# Redesigning a minibinder against a sigma-70 factor

The starting design is a helical minibinder of 75 residues, modelled against the RNA polymerase sigma-70 factor of Pedobacter hiemivivus, or possibly one domain of it.

Target sequence: MGQATDYKQLSDADLVILLREADRLAFTTIYDRYWALLFSHARKMVKDEEEARDVVQEVFIYLWNRIDEITITSTLSAYLYSSVRHKILNVIKRSKLREKYIDSLMAFEETDPDSSEDLIAKELATRIEDAIHQLPKKMRTVFELSRKTNLSHKLISEELEISENTIKKQINRALKMIKTRLATISTFLIPLLHFFYS

Starting design: MTVEELKEMMLKFMTGKPSKEQIREILDAMEELGLSAEEAFEILIEIVFNNPDEVKPKRIIMMTMIINFYEYMSQ

The predicted pose of the binder on its target:
Amino acid sequence: MGQATDYKQLSDADLVILLREADRLAFTTIYDRYWALLFSHARKMVKDEEEARDVVQEVFIYLWNRIDEITITSTLSAYLYSSVRHKILNVIKRSKLREKYIDSLMAFEETDPDSSEDLIAKELATRIEDAIHQLPKKMRTVFELSRKTNLSHKLISEELEISENTIKKQINRALKMIKTRLATISTFLIPLLHFFYS
Amino acid sequence: MTVEELKEMMLKFMTGKPSKEQIREILDAMEELGLSAEEAFEILIEIVFNNPDEVKPKRIIMMTMIINFYEYMSQ
Repeated sequence: MGQATDYKQLSDADLVILLREADRLAFTTIYDRYWALLFSHARKMVKDEEEARDVVQEVFIYLWNRIDEITITSTLSAYLYSSVRHKILNVIKRSKLREKYIDSLMAFEETDPDSSEDLIAKELATRIEDAIHQLPKKMRTVFELSRKTNLSHKLISEELEISENTIKKQINRALKMIKTRLATISTFLIPLLHFFYS
Repeated sequence: MTVEELKEMMLKFMTGKPSKEQIREILDAMEELGLSAEEAFEILIEIVFNNPDEVKPKRIIMMTMIINFYEYMSQ
């Protein structure tokens, strides 16, 4: 009867040493030891079970990928609990920022559409059409076939007798040119900056 | 969640009565699909091009702002 190392009997300190040696069993042992405890801790801070689960998984993924860069100044337990707490606090801050931004968008929508704002919106729609028409003719043909008819790149390739790779490149180039021309118009985002920074 | 479902959500937002819930659903869908901002912008252009009379111009601005915010939060 052979003797096998029982990883479940190892201390956290011993498991960390093995983990720094890329020992997968040490990682699995740490995961099994702490997952439910960390999940329970995260659930006390956020109501959404999926968010809590995601946070705990991110902590373990970071531990595996970055153990060589991590300095554990006290205990592995303290590190894991602190990591969960920090990620949860960031999730809460991002959620509050998102809701404030959504509120600002709805406030923008509710503003009285006077003639100047309506003209800006109409100009934006016209600029999109103009940007498409300013594409080189061959590029515009590929782009319009791809978008208006929902033809696959294979069918467009057969129709125009050019390779599928060329079609992919033409479409990507067309989108980049359209985006670039619309970027000069994105200064119409100034009203949002007003709401966001007010 | 599919890209076609996202397109329908965006079109509905851009042609009908807007709500905060629609904006949340669109942001969640883009994140779930793992879209780049370029891919989301591509969908916006397609919607506007294919629906020029139905899409409200103010909603083009709002959708651009939503995509820019999504990009900001993804960094």

Binder helices 2 and 4 lie along the target helix running from R94 to E109, covering its hydrophobic L97, I102, L105 and F108 and forming salt bridges with R98, E99, D103 and E109. Helix 4 also reaches target A121, L124 and I128, while helix 3 rests on I132, I178, K179 and L182.

All structures and outcomes here are computed, and none has been checked by experiment. Each candidate adds binder mutations to the reference, the best design so far.

## The charged rim and the helices beside it

The candidate with K20->E and M73->E is predicted to bind far more weakly. In the reference, binder K20 in helix 2 pairs with target D103, and M73 in helix 4 lies against target R94 and L97. The candidate settles into no reliable pose, so neither its contacts nor the cause of the drop can be read.

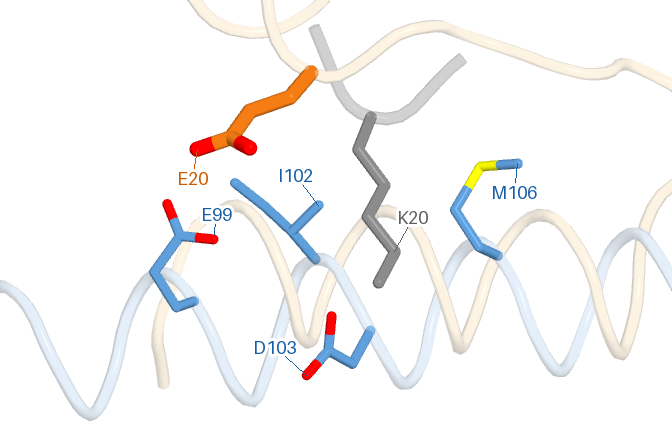
K20->E near target E99, I102, D103 and M106, with the candidate laid onto the reference pose (old side chain gray, new one orange, target residues blue). Here and below, any dashes link polar atoms that lie close in one sampled model; the description keeps to bonds found in a majority of the models.

With N50->M, T64->Q and M73->E, predicted engagement is comparable to the reference. Binder E73 trades the methionine's contacts for a salt bridge with target R98, Q64 reaches target L193, and M50 finds no lasting partner. Binder R24 loses its hydrogen bond to R98, so gains and losses may cancel.

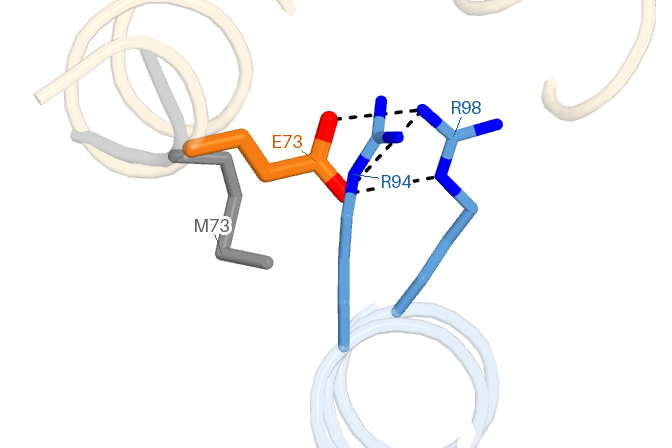
M73->E beside target R94 and R98, with the old binder laid onto the new pose.

The candidate carrying E31->D, N50->M and M73->E is neither stronger nor weaker in the prediction. Binder position 31, in helix 2, stays off the target, and position 50, in helix 3, only grazes target R147 with either side chain. E73 again pairs with target R98 as binder R24 lets go of it.

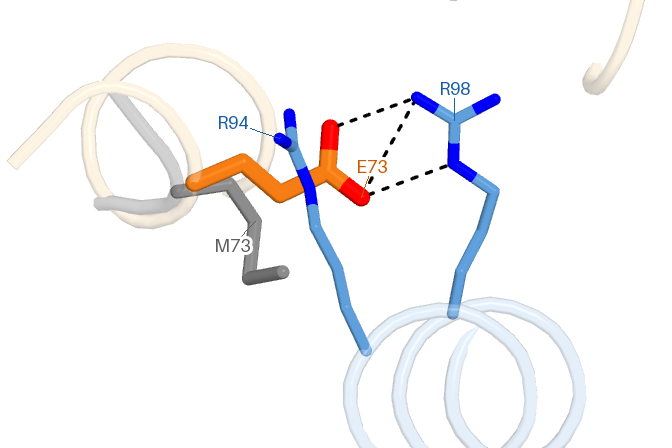
Target R94 and R98 around M73->E, with the old binder superposed on the new pose.

K20->E with T64->Q spares the predicted affinity. Binder E20 still rests on target I102 and M106, but now faces D103 with a like charge. Q64 adds a hydrogen bond to target S186, which may compensate. Both K20->E and M73->E have now been tolerated in other company, so neither seems to explain the first candidate's collapse alone.

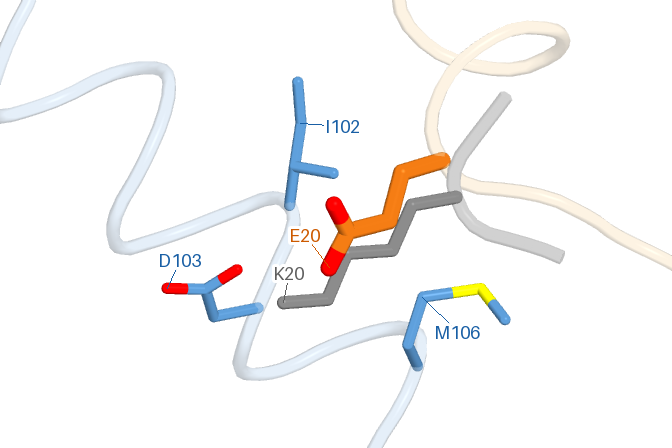
K20->E among target I102, D103 and M106.

## Along the target's R94 to E109 helix

Should M65->L and M73->E be adopted, the target is expected to be held about as tightly. Binder L65 in helix 4 keeps the backbone hydrogen bond to target Y101 and the contact with L105, while exchanging F108 and L189 for L193. E73 pairs with target R98 once more. Either hydrophobic side chain appears to serve at position 65.

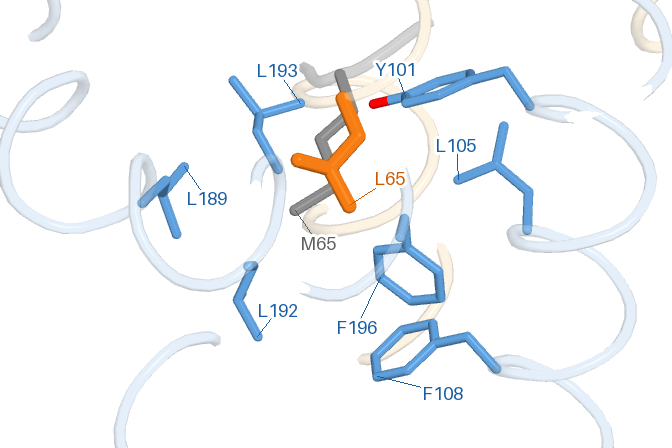
M65->L with target Y101, L105, F108, L189 and L193.

P18->A, S19->T and R59->K leave modelled binding essentially as it is. In the binder loop before helix 2, A18 keeps target M106 but loses E109, and position 19 still only brushes M106. K59 preserves the positive charge and with it the salt bridge to target E109.

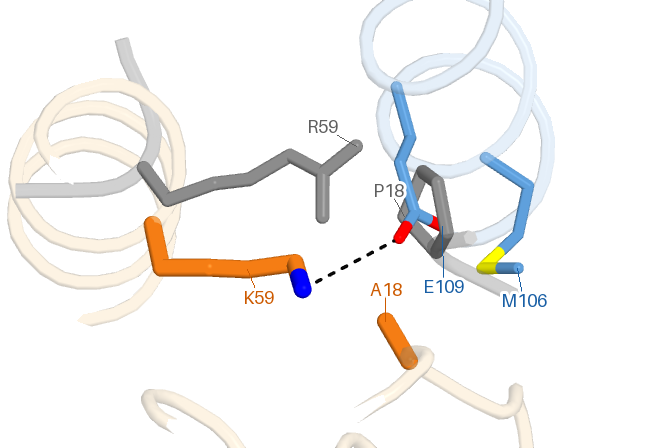
P18->A and R59->K next to target M106 and E109.

R24->N, R59->Y and F69->V weaken predicted binding. Binder positions 24 and 59 give up salt bridges to target E99 and E109, making hydrogen bonds to R98 and E109 instead. In helix 4, F69 covers target L97, R98 and Y101, whereas the smaller valine reaches only Y101. Lost hydrophobic cover is a plausible cause, though the mutations are not separated.

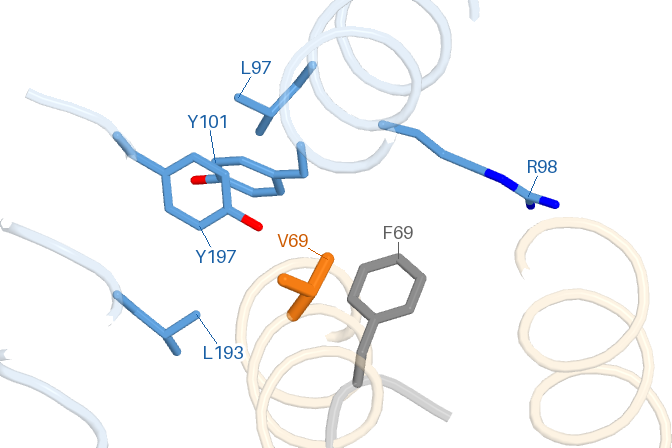
F69->V facing target L97, R98 and Y101.

## Helix 3 and the patch around target I128

With F49->I, E54->K and M73->E, predicted engagement improves on the reference. The pose shifts, and binder position 49 moves from target I132 to a hydrophobic cluster of I128, F143 and I178. K54 has no stable target partner, E73 pairs with target R98, and binder E46 takes over from E38 at target K179. Since M73->E has brought no gain before, the fit of the compact isoleucine is a likely contributor, though it is not isolated. All three mutations enter the reference.

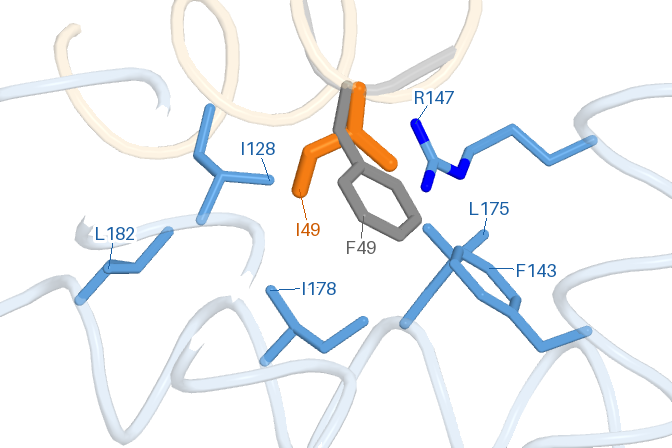
F49->I among target I128, F143, L175, I178 and L182, with the old binder laid onto the new pose.

The V48->L and P52->I candidate is the stronger predicted binder. Binder P52 hardly reaches target R147, whereas I52 lies against target A125 and I128. L48 only skims target L124 and I128, a looser contact than the valine has with I128. The gain may come from the new hydrophobic contact at 52, or from relieving helix 3 of a proline. Both mutations are carried forward.

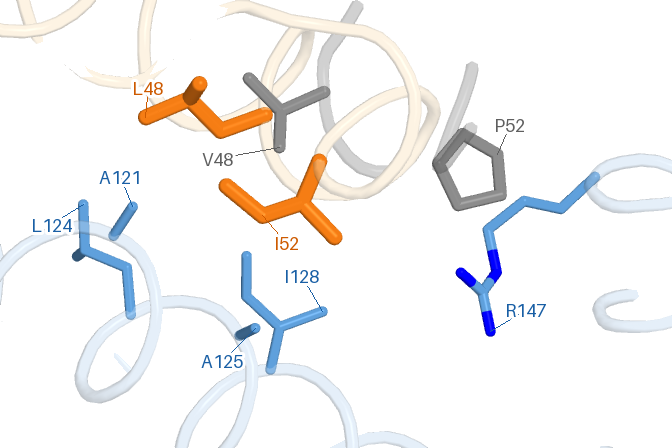
P52->I and V48->L near target L124, A125, I128 and R147.

## Helices 2 and 4 against target R98 to E109

D28->V, M62->K and T64->W compromise the predicted affinity. Binder V28 cannot keep the aspartate's salt bridge to target R98. M62 lies across target L105, F108 and E109, but K62 keeps only F108, adding a hydrogen bond to its backbone while binder K58 loses its own. W64 adds target H194 to the contact with L193. A charge probably suits the hydrophobic site at 62 poorly, though the lost salt bridge may matter too.

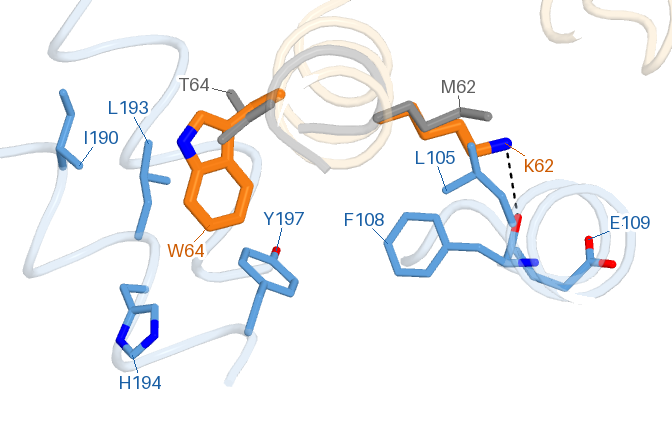
M62->K and T64->W with target L105, F108, E109, L193 and H194.

Should M62->W and E73->I be adopted, the target is expected to be held more weakly. Binder W62 keeps the methionine's partners and adds target M106, but binder P18 and I23 lose that residue, suggesting crowding. I73 makes a backbone hydrogen bond to target R94, and the salt bridges from binder positions 73 and 31 to R98 both disappear. Either mutation could be responsible.

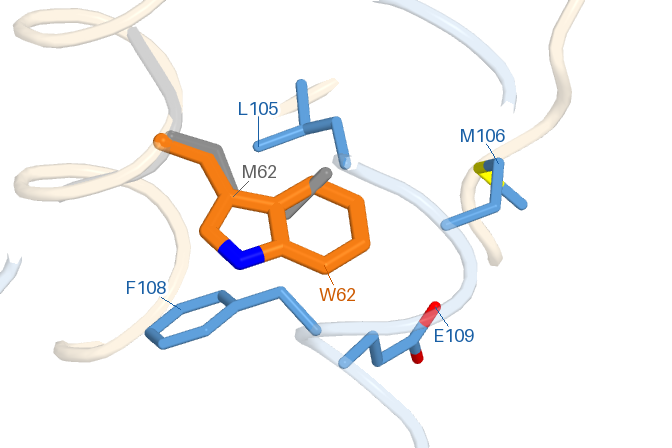
M62->W against target L105, M106, F108 and E109.

R24->Y and R59->A leave computed binding about the same. Binder Y24 swaps the salt bridge to target E99 for packing against R98 and I102, and A59 comes away from target E109. These two bridges thus look dispensable, which points toward F69->V in the earlier candidate that also lacks them.

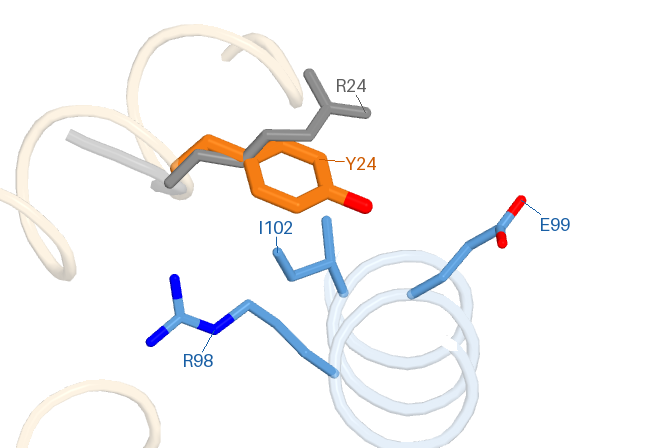
R24->Y beside target R98, E99 and I102.

## Helix 3 and its neighbours

N50->M and T64->Q strengthen predicted binding. Binder N50 sits just at the edge of target F143, R147 and L175, while the longer, nonpolar M50 settles against F143 and R147. Q64 loses the threonine's contact with target L193. The same pair, with M73->E, gives no gain on the starting design, so the shifted pose has perhaps brought position 50 within reach. Both mutations join the reference.

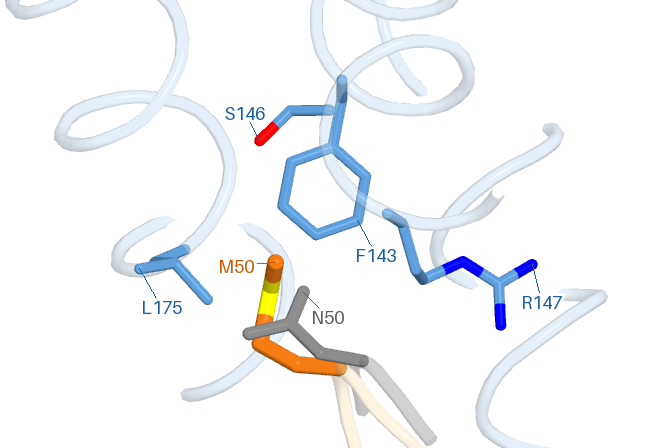
N50->M near target F143, S146, R147 and L175.

With P18->A, S19->T and F41->K, modelled engagement is comparable to the reference. Binder A18 retains target M106 and E109, and T19 stays marginal. F41, which touches target K179 and L182 in the starting design, is already off the interface, so the lysine removes no contact.

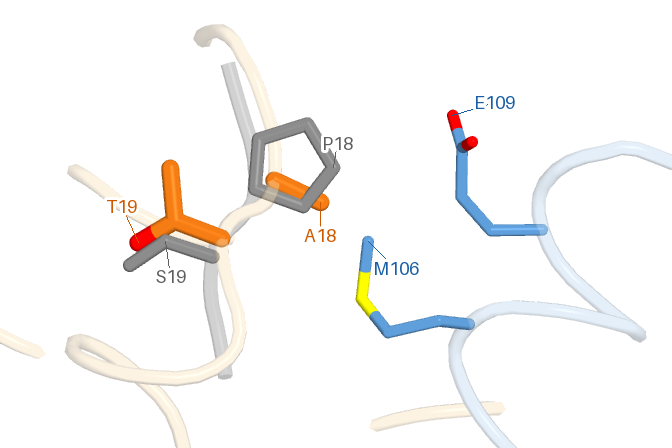
P18->A and S19->T next to target M106 and E109.

The I49->Y and I52->Y candidate is by far the weaker predicted binder. Binder Y49 keeps target I178 and L182 and picks up I128, but loses F143 and L175. Y52 keeps target A125 and I128 and adds a hydrogen bond to E129. Bulky, polar-tipped rings probably fit this hydrophobic patch less well than isoleucines, though neither is tested alone.

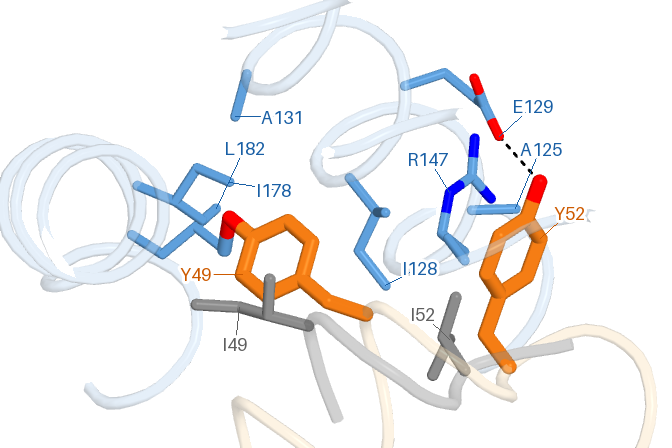
I49->Y and I52->Y among target A125, I128, E129, I178 and L182.

## The resulting interface

The best design carries V48->L, F49->I, N50->M, P52->I, E54->K, T64->Q and M73->E. It has a confidently modelled interface and is predicted to bind far better than the starting design.

Final design: MTVEELKEMMLKFMTGKPSKEQIREILDAMEELGLSAEEAFEILIEILIMNIDKVKPKRIIMMQMIINFYEYESQ

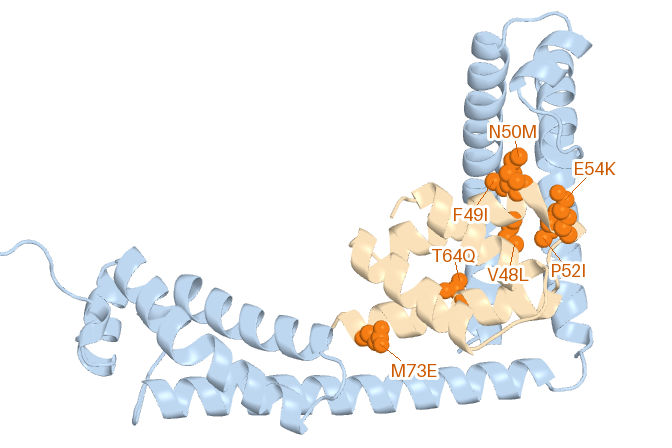
The final complex, with the target pale blue, the binder pale orange and side chains that differ from the start as orange spheres.

The predictions favor nonpolar side chains of moderate size on binder helix 3: isoleucine at 49 for target F143, L175, I178 and L182, methionine at 50 for F143 and R147, and isoleucine at 52 for A125 and I128. On helix 4 they favor keeping M62 over target L105 and F108, and F69 over L97 and Y101. Acidic residues at binder 28, 31 and 73 complement target R98, while the loop residues 18 and 19 and the salt bridges from 20, 24 and 59 appear more forgiving.

The mutations to avoid, each judged only in combination, are tyrosines at 49 and 52, lysine or tryptophan at 62, valine at 69, hydrophobic replacements for the acids facing target R98, and K20->E paired with M73->E.